# Shaping a minibinder against ThiS

The starting design is a helical minibinder of 65 residues, set against the bacterial thiamine biosynthesis protein ThiS.

Target sequence: MQIIWDSPLQMNSLTVGKDTIWHKGMKITDLLIELKETRPVVGVLINGIYVSRSNFDKTKVPDKAHVEFILWREGMSLRELVSYHKEEGYVCAATIDGLLIPENNFDQTTIPRDAVVEFITFVEGG

Starting binder sequence: SREEMEKAVREFFRENGVEYVPNFFEALSDKQLFMLYNYVQTDPKGFVRIVQIRKEEREQRRRNQ

Computed backbone of the complex, before any changes:
């Protein structure tokens, strides 16, 4: 297995499976520990689906999943973070540590270190 | 109407301790507000879970008195 460092956003990504440190039942927290990742991770994409920091210890990593780690950096905006969001539907708002922020504010809203960011998405039909 | 939907969502936010920036509703399009209104009407617990409201902590404090 080889970890490929994505530039310029310094993302780390891998596909997990039998020939990696992955095991059935492994949570995102466990994966970060095994990878010895000490840099601040603002969020994770599992097969393109965003998982916030508050869910890292509750979210199992499926076998053969593509996992992307979104690293925090000083000055990172909500606009930058949402650009990685690949879920169906659209994002109209986010929370930073429980404070609700409309999409129109994302460009001027910086994410503090270690913040928990959740996205509010809508799909057609309700 | 937009006014009725906005009032309902504001009340839901107040009742559930949802914090938001001052211009939150002004920044929503009518479509976004309608979709938000439908979200809180059809899955209020799911919405609260996403915004991580600290309702548990308030209830815990009352019980620990």
């Amino acid at each position: 297995m080889q970890i490929i460092w994505d530039s310029p956003l310094q993302m780390n990504s891998l596909t997990v499976g039998k020939d990696t440190i992955w095991h059935k039942g492994m949570k995102i927290t466990d994966l970060l520990i095994e990878l010895k990742e000490t840099r601040p991770v603002v969020g994770v994409l599992i097969n393109g689906i965003y998982v916030s920091r508050s869910n890292f210890d509750k979210t199992k990593v499926p076998d053969k999943a593509h996992v992307e780690f979104i690293l925090w950096r000083e000055g990172m905006s909500l606009r930058e973070l949402v650009s990685y969001h690949k879920e169906e539907g659209y994002v109209c708002a986010a929370t930073i540590d429980g404070l609700l922020i409309p999409e129109n504010n994302f460009d001027q809203t910086t994410i503090p270190r270690d913040a928990v960011v959740e996205f509010i998405t809508f799909v057609e039909g309700g | 109407s937009r006014e009725e939907m906005e009032k309902a969502v504001r009340e839901f936010f107040r009742e559930n301790g949802v914090e938001y920036v001052p211009n939150f509703f002004e920044a929503l399009s009518d479509k976004q507000l309608f979709m938000l209104y439908n979200y809180v009407q059809t899955d209020p617990k799911g919405f609260v879970r996403i915004v991580q409201i600290r309702k548990e902590e308030r209830e815990q404090r009352r019980r620990n008195q």

The loop after the binder's first helix runs along a target strand, where binder E19 and V21 form backbone hydrogen bonds with target L100. The second helix lies over target C92 and F122, and the third meets target I120 and T95.

All structures and binding effects described here come from computation, and none has been measured. Each variant is compared with its parent, the best design up to that point.

## 1. Q32N

Binder Q32, in the second helix, rests against target C92. What happens when its amide side chain is shortened in Q32N?

The modelled interaction gets stronger, and this variant becomes the parent. N32 still touches C92, which binder M35 and L36 now reach too. Binder N38 meets target F122, while binder V21 loses target P102. The shorter side chain may let the helix settle closer.

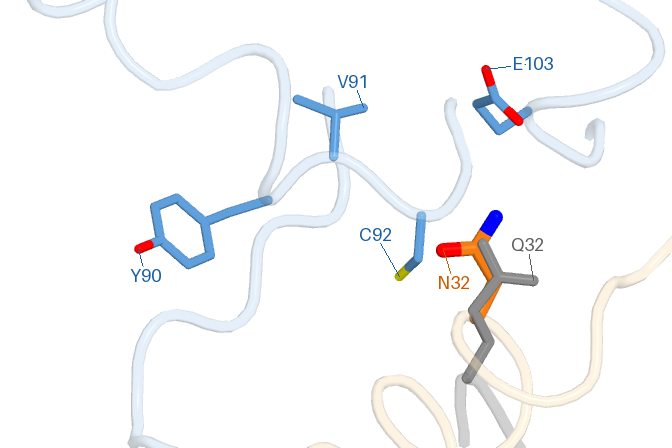
Q32N near target Y90, C92 and E103, with the old side chain in gray, the new one in orange and target residues in blue. Here and below, any dashes link polar atoms that lie close in one sampled model; the text goes by what most predictions agree on, which may be fewer bonds.

## 2. M35R and I50K

Binder M35 lies against target Y90, C92 and F122, and binder I50 against target E118 and I120. How do two positive charges, M35R and I50K, fare here?

Together they strengthen the modelled interaction, and both are carried forward. R35 keeps the methionine's contacts and adds a hydrogen bond to the backbone of target G89. K50 stays against I120 and forms a salt bridge with E118. Long, charge-tipped side chains can cover greasy surface while reaching polar partners, though either substitution could account for the gain.

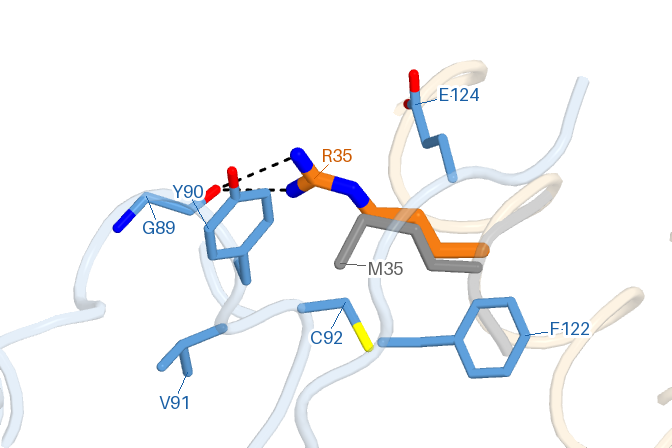
M35R with target G89, Y90, C92 and F122.

## 3. V21F

In the loop, binder V21 touches target L99 and I101 while its backbone pairs with L100. What does the aromatic ring of V21F do?

It weakens the modelled interaction, so valine stays. The backbone hydrogen bond survives, but the contacts with L99 and I101 disappear. A compact, branched side chain probably fits where the ring cannot.

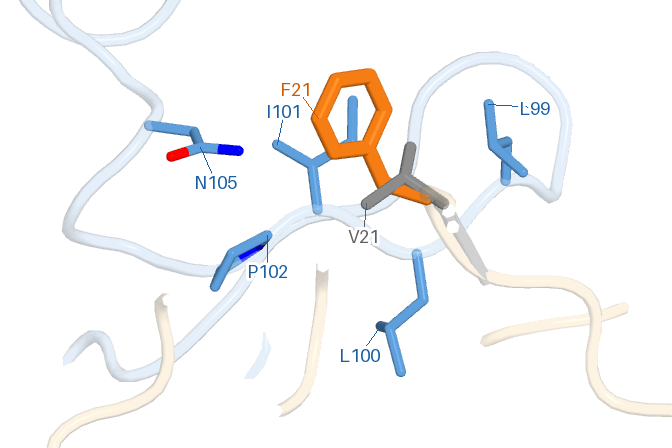
V21F beside target L99, L100 and I101.

## 4. Y39R

Binder Y39, in the second helix, covers target I120 and F122. How does Y39R compare?

The modelled interaction is weaker, and the parent stands. R39 hydrogen-bonds to the backbone of target T121 but gives up both hydrophobic contacts. Binder L36, V51 and E57 also lose their partners. The added polar bonding apparently cannot replace a ring lying over nonpolar surface.

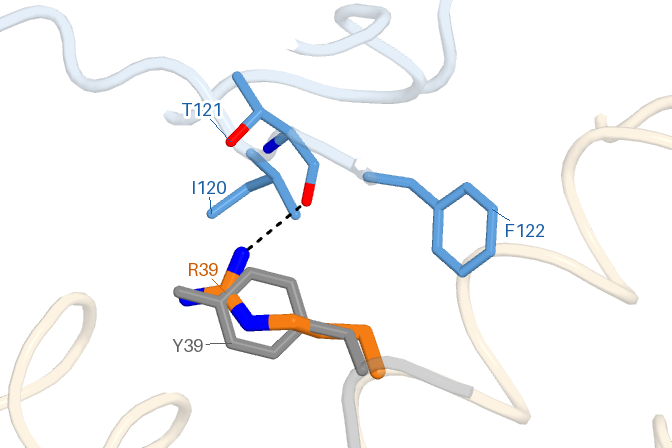
Y39R with target I120, T121 and F122.

## 5. V51T and R54G

Binder V51 touches target T95. Binder R54, in the loop after the third helix, hydrogen-bonds to target S54 and leans on V116. What follows from combining V51T with R54G?

This pair makes the modelled interaction stronger and joins the parent. T51 keeps the T95 contact, while G54 only grazes target D97, G98 and V116. Elsewhere, binder N32 gains a hydrogen bond to target E103, and binder R35 loses its bond to G89. Glycine may relieve crowding, or threonine may better suit its polar neighbour; the two effects cannot be separated.

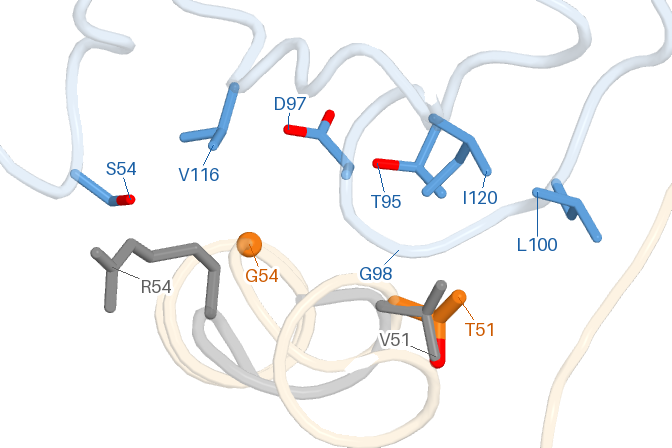
R54G and V51T near target S54, T95, D97, G98 and V116.

## 6. A27H and I53Q

Binder A27 hydrogen-bonds through its backbone to target N104, and binder I53 touches target E118. What comes of making both loop positions polar with A27H and I53Q?

The modelled interaction is essentially unchanged, and neither is kept. The old contacts persist, H27 adds a hydrogen bond to target N105, and Q53 bonds to target S54 and, backbone to backbone, G98. These bonds may only repay the cost of displacing water.

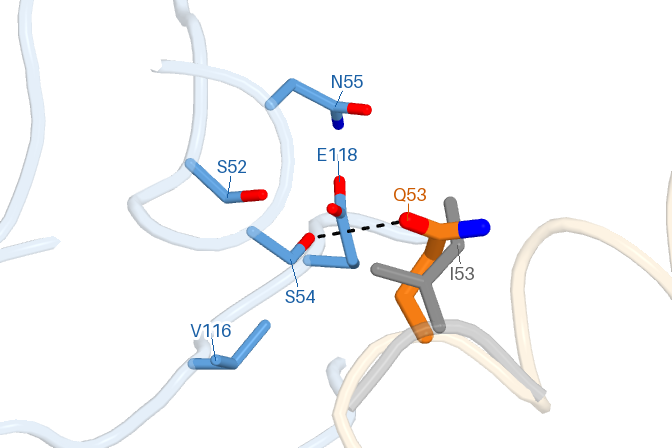
I53Q with target S52, S54, V116 and E118.

## 7. E19D and R61L

Binder E19 pairs its backbone with target L100, and R61, in the binder's fourth helix, forms a salt bridge with target D97. What is the effect of E19D with R61L?

The modelled interaction holds about level, leaving the parent in place. D19 keeps the backbone bond, which needs no particular side chain. L61 makes no lasting contact, suggesting that the salt bridge contributes little.

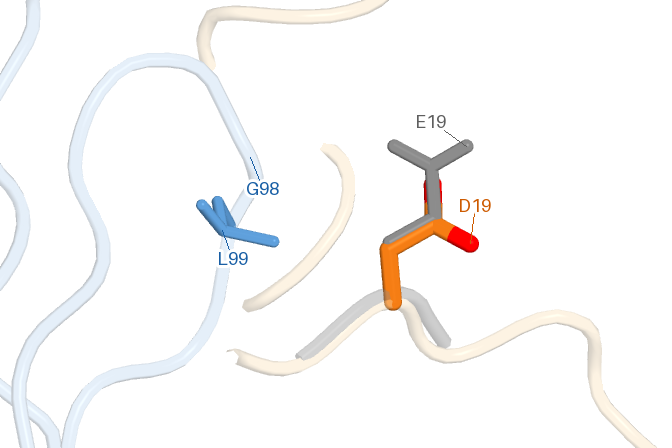
E19D near target G98 and L99.

## 8. Y39R and F47N

In the current parent, binder Y39 touches target I120 and T121, and binder F47 also lies against I120. What if Y39R is made together with F47N?

The modelled interaction becomes far weaker, and the variant is dropped. The binder shifts on the target. R39 bonds to the T121 backbone and touches F122, N47 has no stable partner, and binder K50 leaves E118 and I120. Stripping both rings from I120 probably removes an anchor, although F47N is not tested alone.

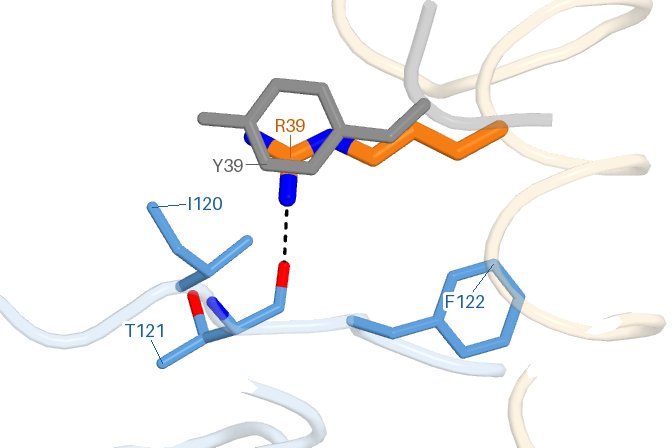
Y39R beside target I120, T121 and F122.

## 9. F13V

From the first helix, binder F13 reaches target L100. How does the smaller hydrophobic residue of F13V perform?

A weaker modelled interaction results, so phenylalanine remains. V13 hardly reaches L100, and despite some new contacts elsewhere, binder N32 loses its bond to target E103 and binder K50 leaves target E118. Valine seems too short to span the gap.

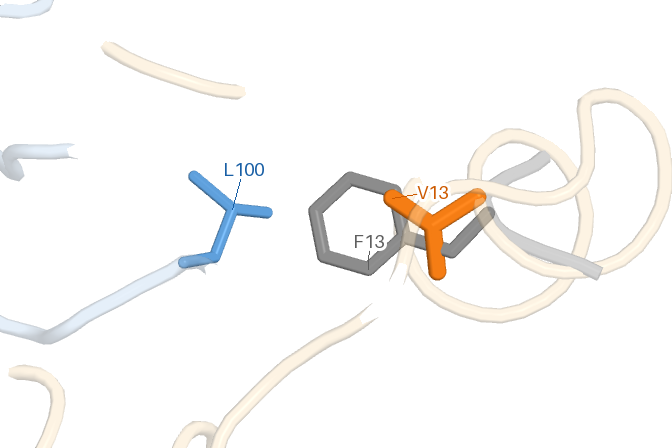
F13V and target L100.

## 10. R58M

Binder R58, in the fourth helix, lies against target D97 and hydrogen-bonds to its backbone. What does removing the charge with R58M do?

It makes little difference to the modelled interaction, and the parent is retained. M58 still touches D97 without the hydrogen bond, so that bond appears dispensable.

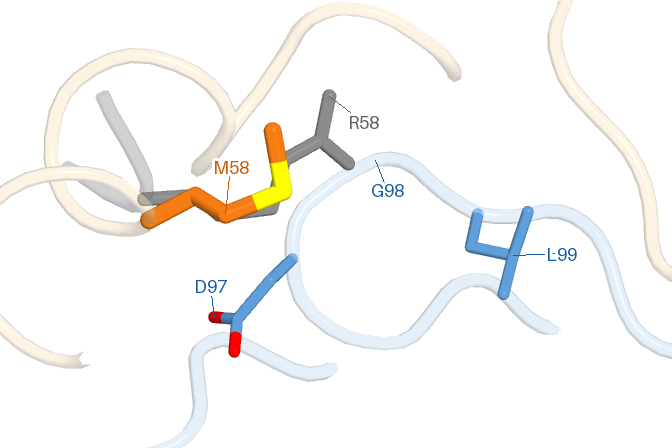
R58M with target D97, G98 and L99.

## 11. N38K and F47Y

Binder N38 touches target F122, and binder F47 touches target I120. How do N38K and F47Y play out?

The modelled interaction weakens, and both are discarded. Each new residue keeps its predecessor's partner, so the contacts do not explain the loss. Tyrosine's hydroxyl might sit poorly in nonpolar surroundings, but the lysine could equally be responsible.

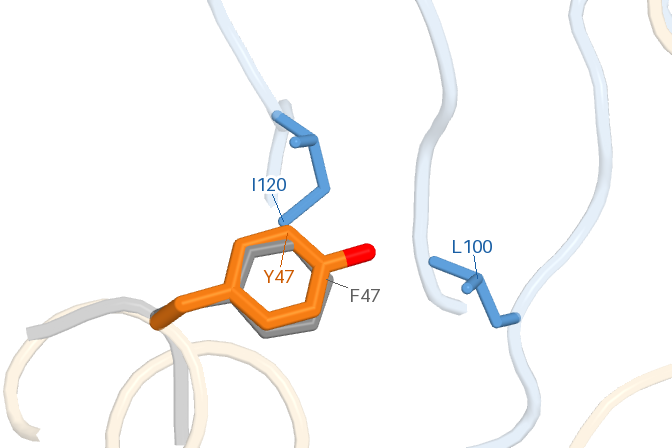
F47Y near target L100 and I120.

## 12. K50F and E57Y

Binder K50 lies across target E118 and I120, while binder E57 only brushes target S54 and V116. What do the aromatic substitutions K50F and E57Y bring?

They give a weaker modelled interaction and are not adopted. F50 keeps both partners, and Y57 makes fuller contact with S54 and V116. Losing the positive charge beside acidic E118 is a plausible cause, though the bulk at position 57 may also matter.

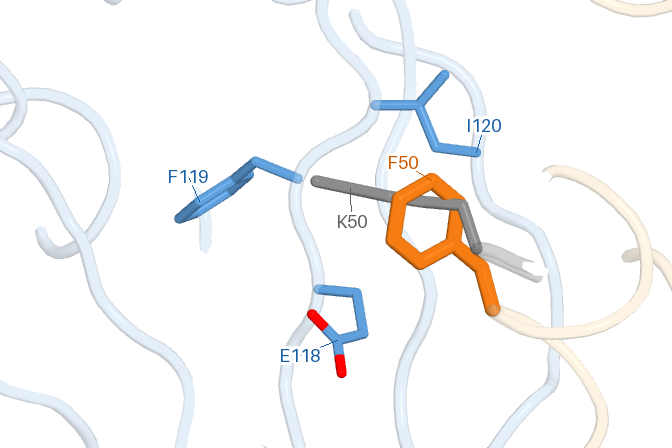
K50F with target E118, F119 and I120.

## 13. K55L and R58Y

Binder K55 skims target D97 and G98, and binder R58 bonds to the D97 backbone. What happens with K55L and R58Y?

The modelled interaction stays much the same, as does the parent. L55 remains at the margin, and Y58 touches D97 without a hydrogen bond. This edge of the interface seems tolerant of quite different chemistry.

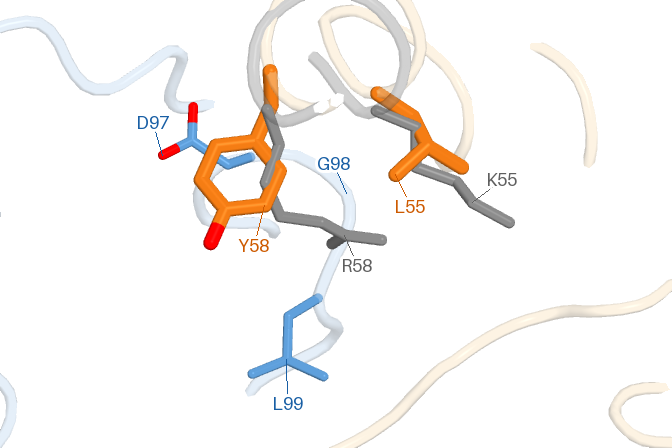
R58Y and K55L near target D97, G98 and L99.

## 14. F24V and R35F

In the loop, binder F24 spans target L100, I101 and P102, while binder R35 covers target Y90, C92 and F122. Where do F24V and R35F lead?

To a much weaker modelled interaction, so neither is kept. F35 retains the arginine's partners, but V24 reaches only P102. New contacts from binder L28 and K31 do not compensate. The lost coverage at position 24 is the likelier cause, although R35F may contribute.

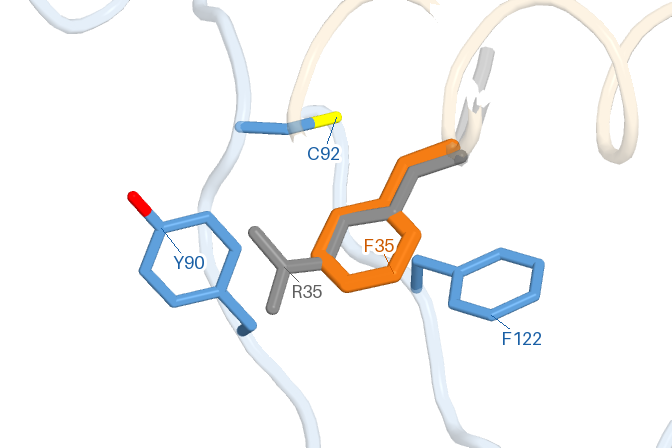
R35F against target Y90, C92 and F122.

## 15. F24L and G54L

Binder F24 covers target L100 through P102, and binder G54 sits just within reach of target D97, G98 and V116. How do two leucines, F24L and G54L, compare?

The modelled interaction weakens sharply, and the parent stands. L24 holds L100 and P102 but misses I101. L54 presses against V116, while binder K50 loses target E118. Both variants that shrink F24 lose I101, suggesting the ring matters, but crowding at position 54 could share the blame.

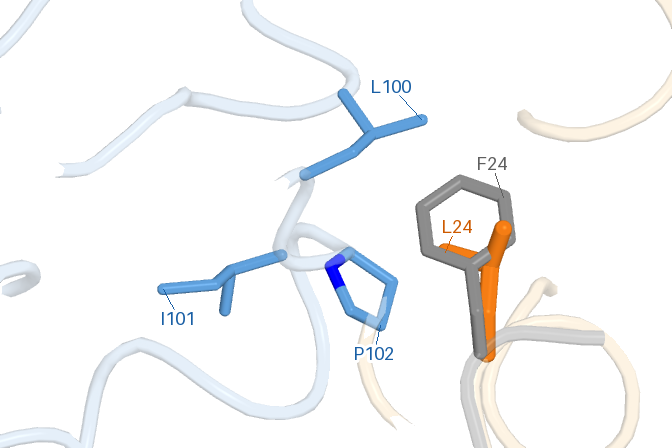
F24L beside target L100, I101 and P102.

## 16. R58Q

Binder R58 touches target D97 and bonds to its backbone. What changes with the neutral amide of R58Q?

The modelled interaction barely moves, and arginine stays. Q58 keeps the contact and loses the bond, as methionine and tyrosine do, again suggesting that this position is permissive.

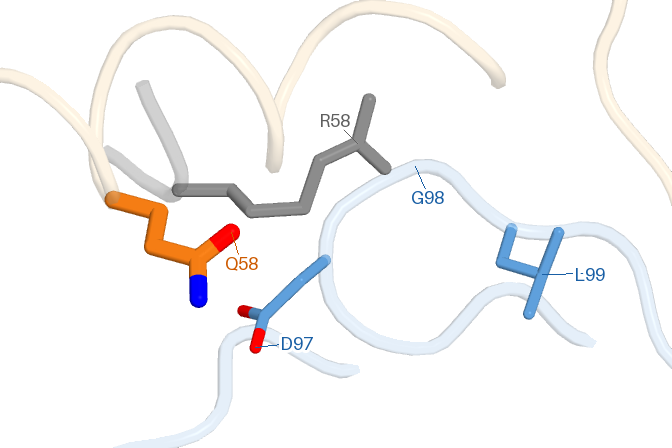
R58Q with target D97, G98 and L99.

## What this target wants

The best design is the fifth variant, carrying Q32N, M35R, I50K, V51T and R54G. Its modelled interaction is far stronger than the starting design's, and its interface is predicted with confidence.

Final binder sequence: SREEMEKAVREFFRENGVEYVPNFFEALSDKNLFRLYNYVQTDPKGFVRKTQIGKEEREQRRRNQ

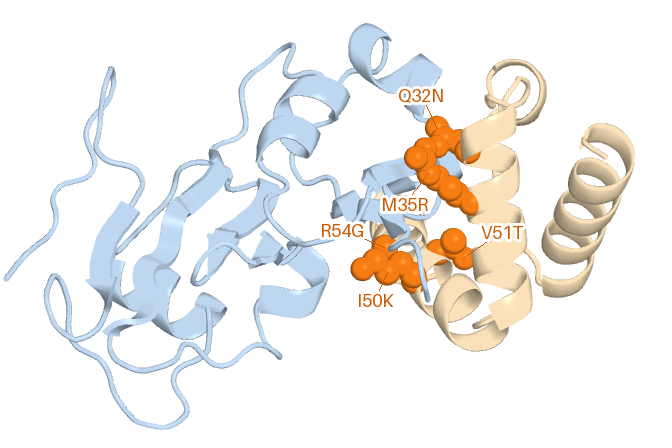
The final complex, with the target in pale blue, the binder in pale orange and the side chains that differ from the start as orange spheres.

The predictions favor hydrophobic cover over two target patches. Along target L99 to P102, they favor backbone pairing from binder positions 19 and 21, a compact valine at 21, and phenylalanines at 13 and probably 24. Over target I120, they favor tyrosine at binder position 39 and probably phenylalanine at 47.

Around those patches, they favor a short asparagine at binder position 32, beside target C92 and E103. Binder R35 near target Y90 and F122 with binder K50 near target E118 is supported only as a pair, as is binder T51 with G54.

The predictions argue against shrinking the binder's interface rings, making them polar, or adding bulk at position 21. Extra hydrogen bonds at binder positions 27 and 53 bring no predicted gain, and positions 55, 58 and 61, near target D97, appear to leave room for choice.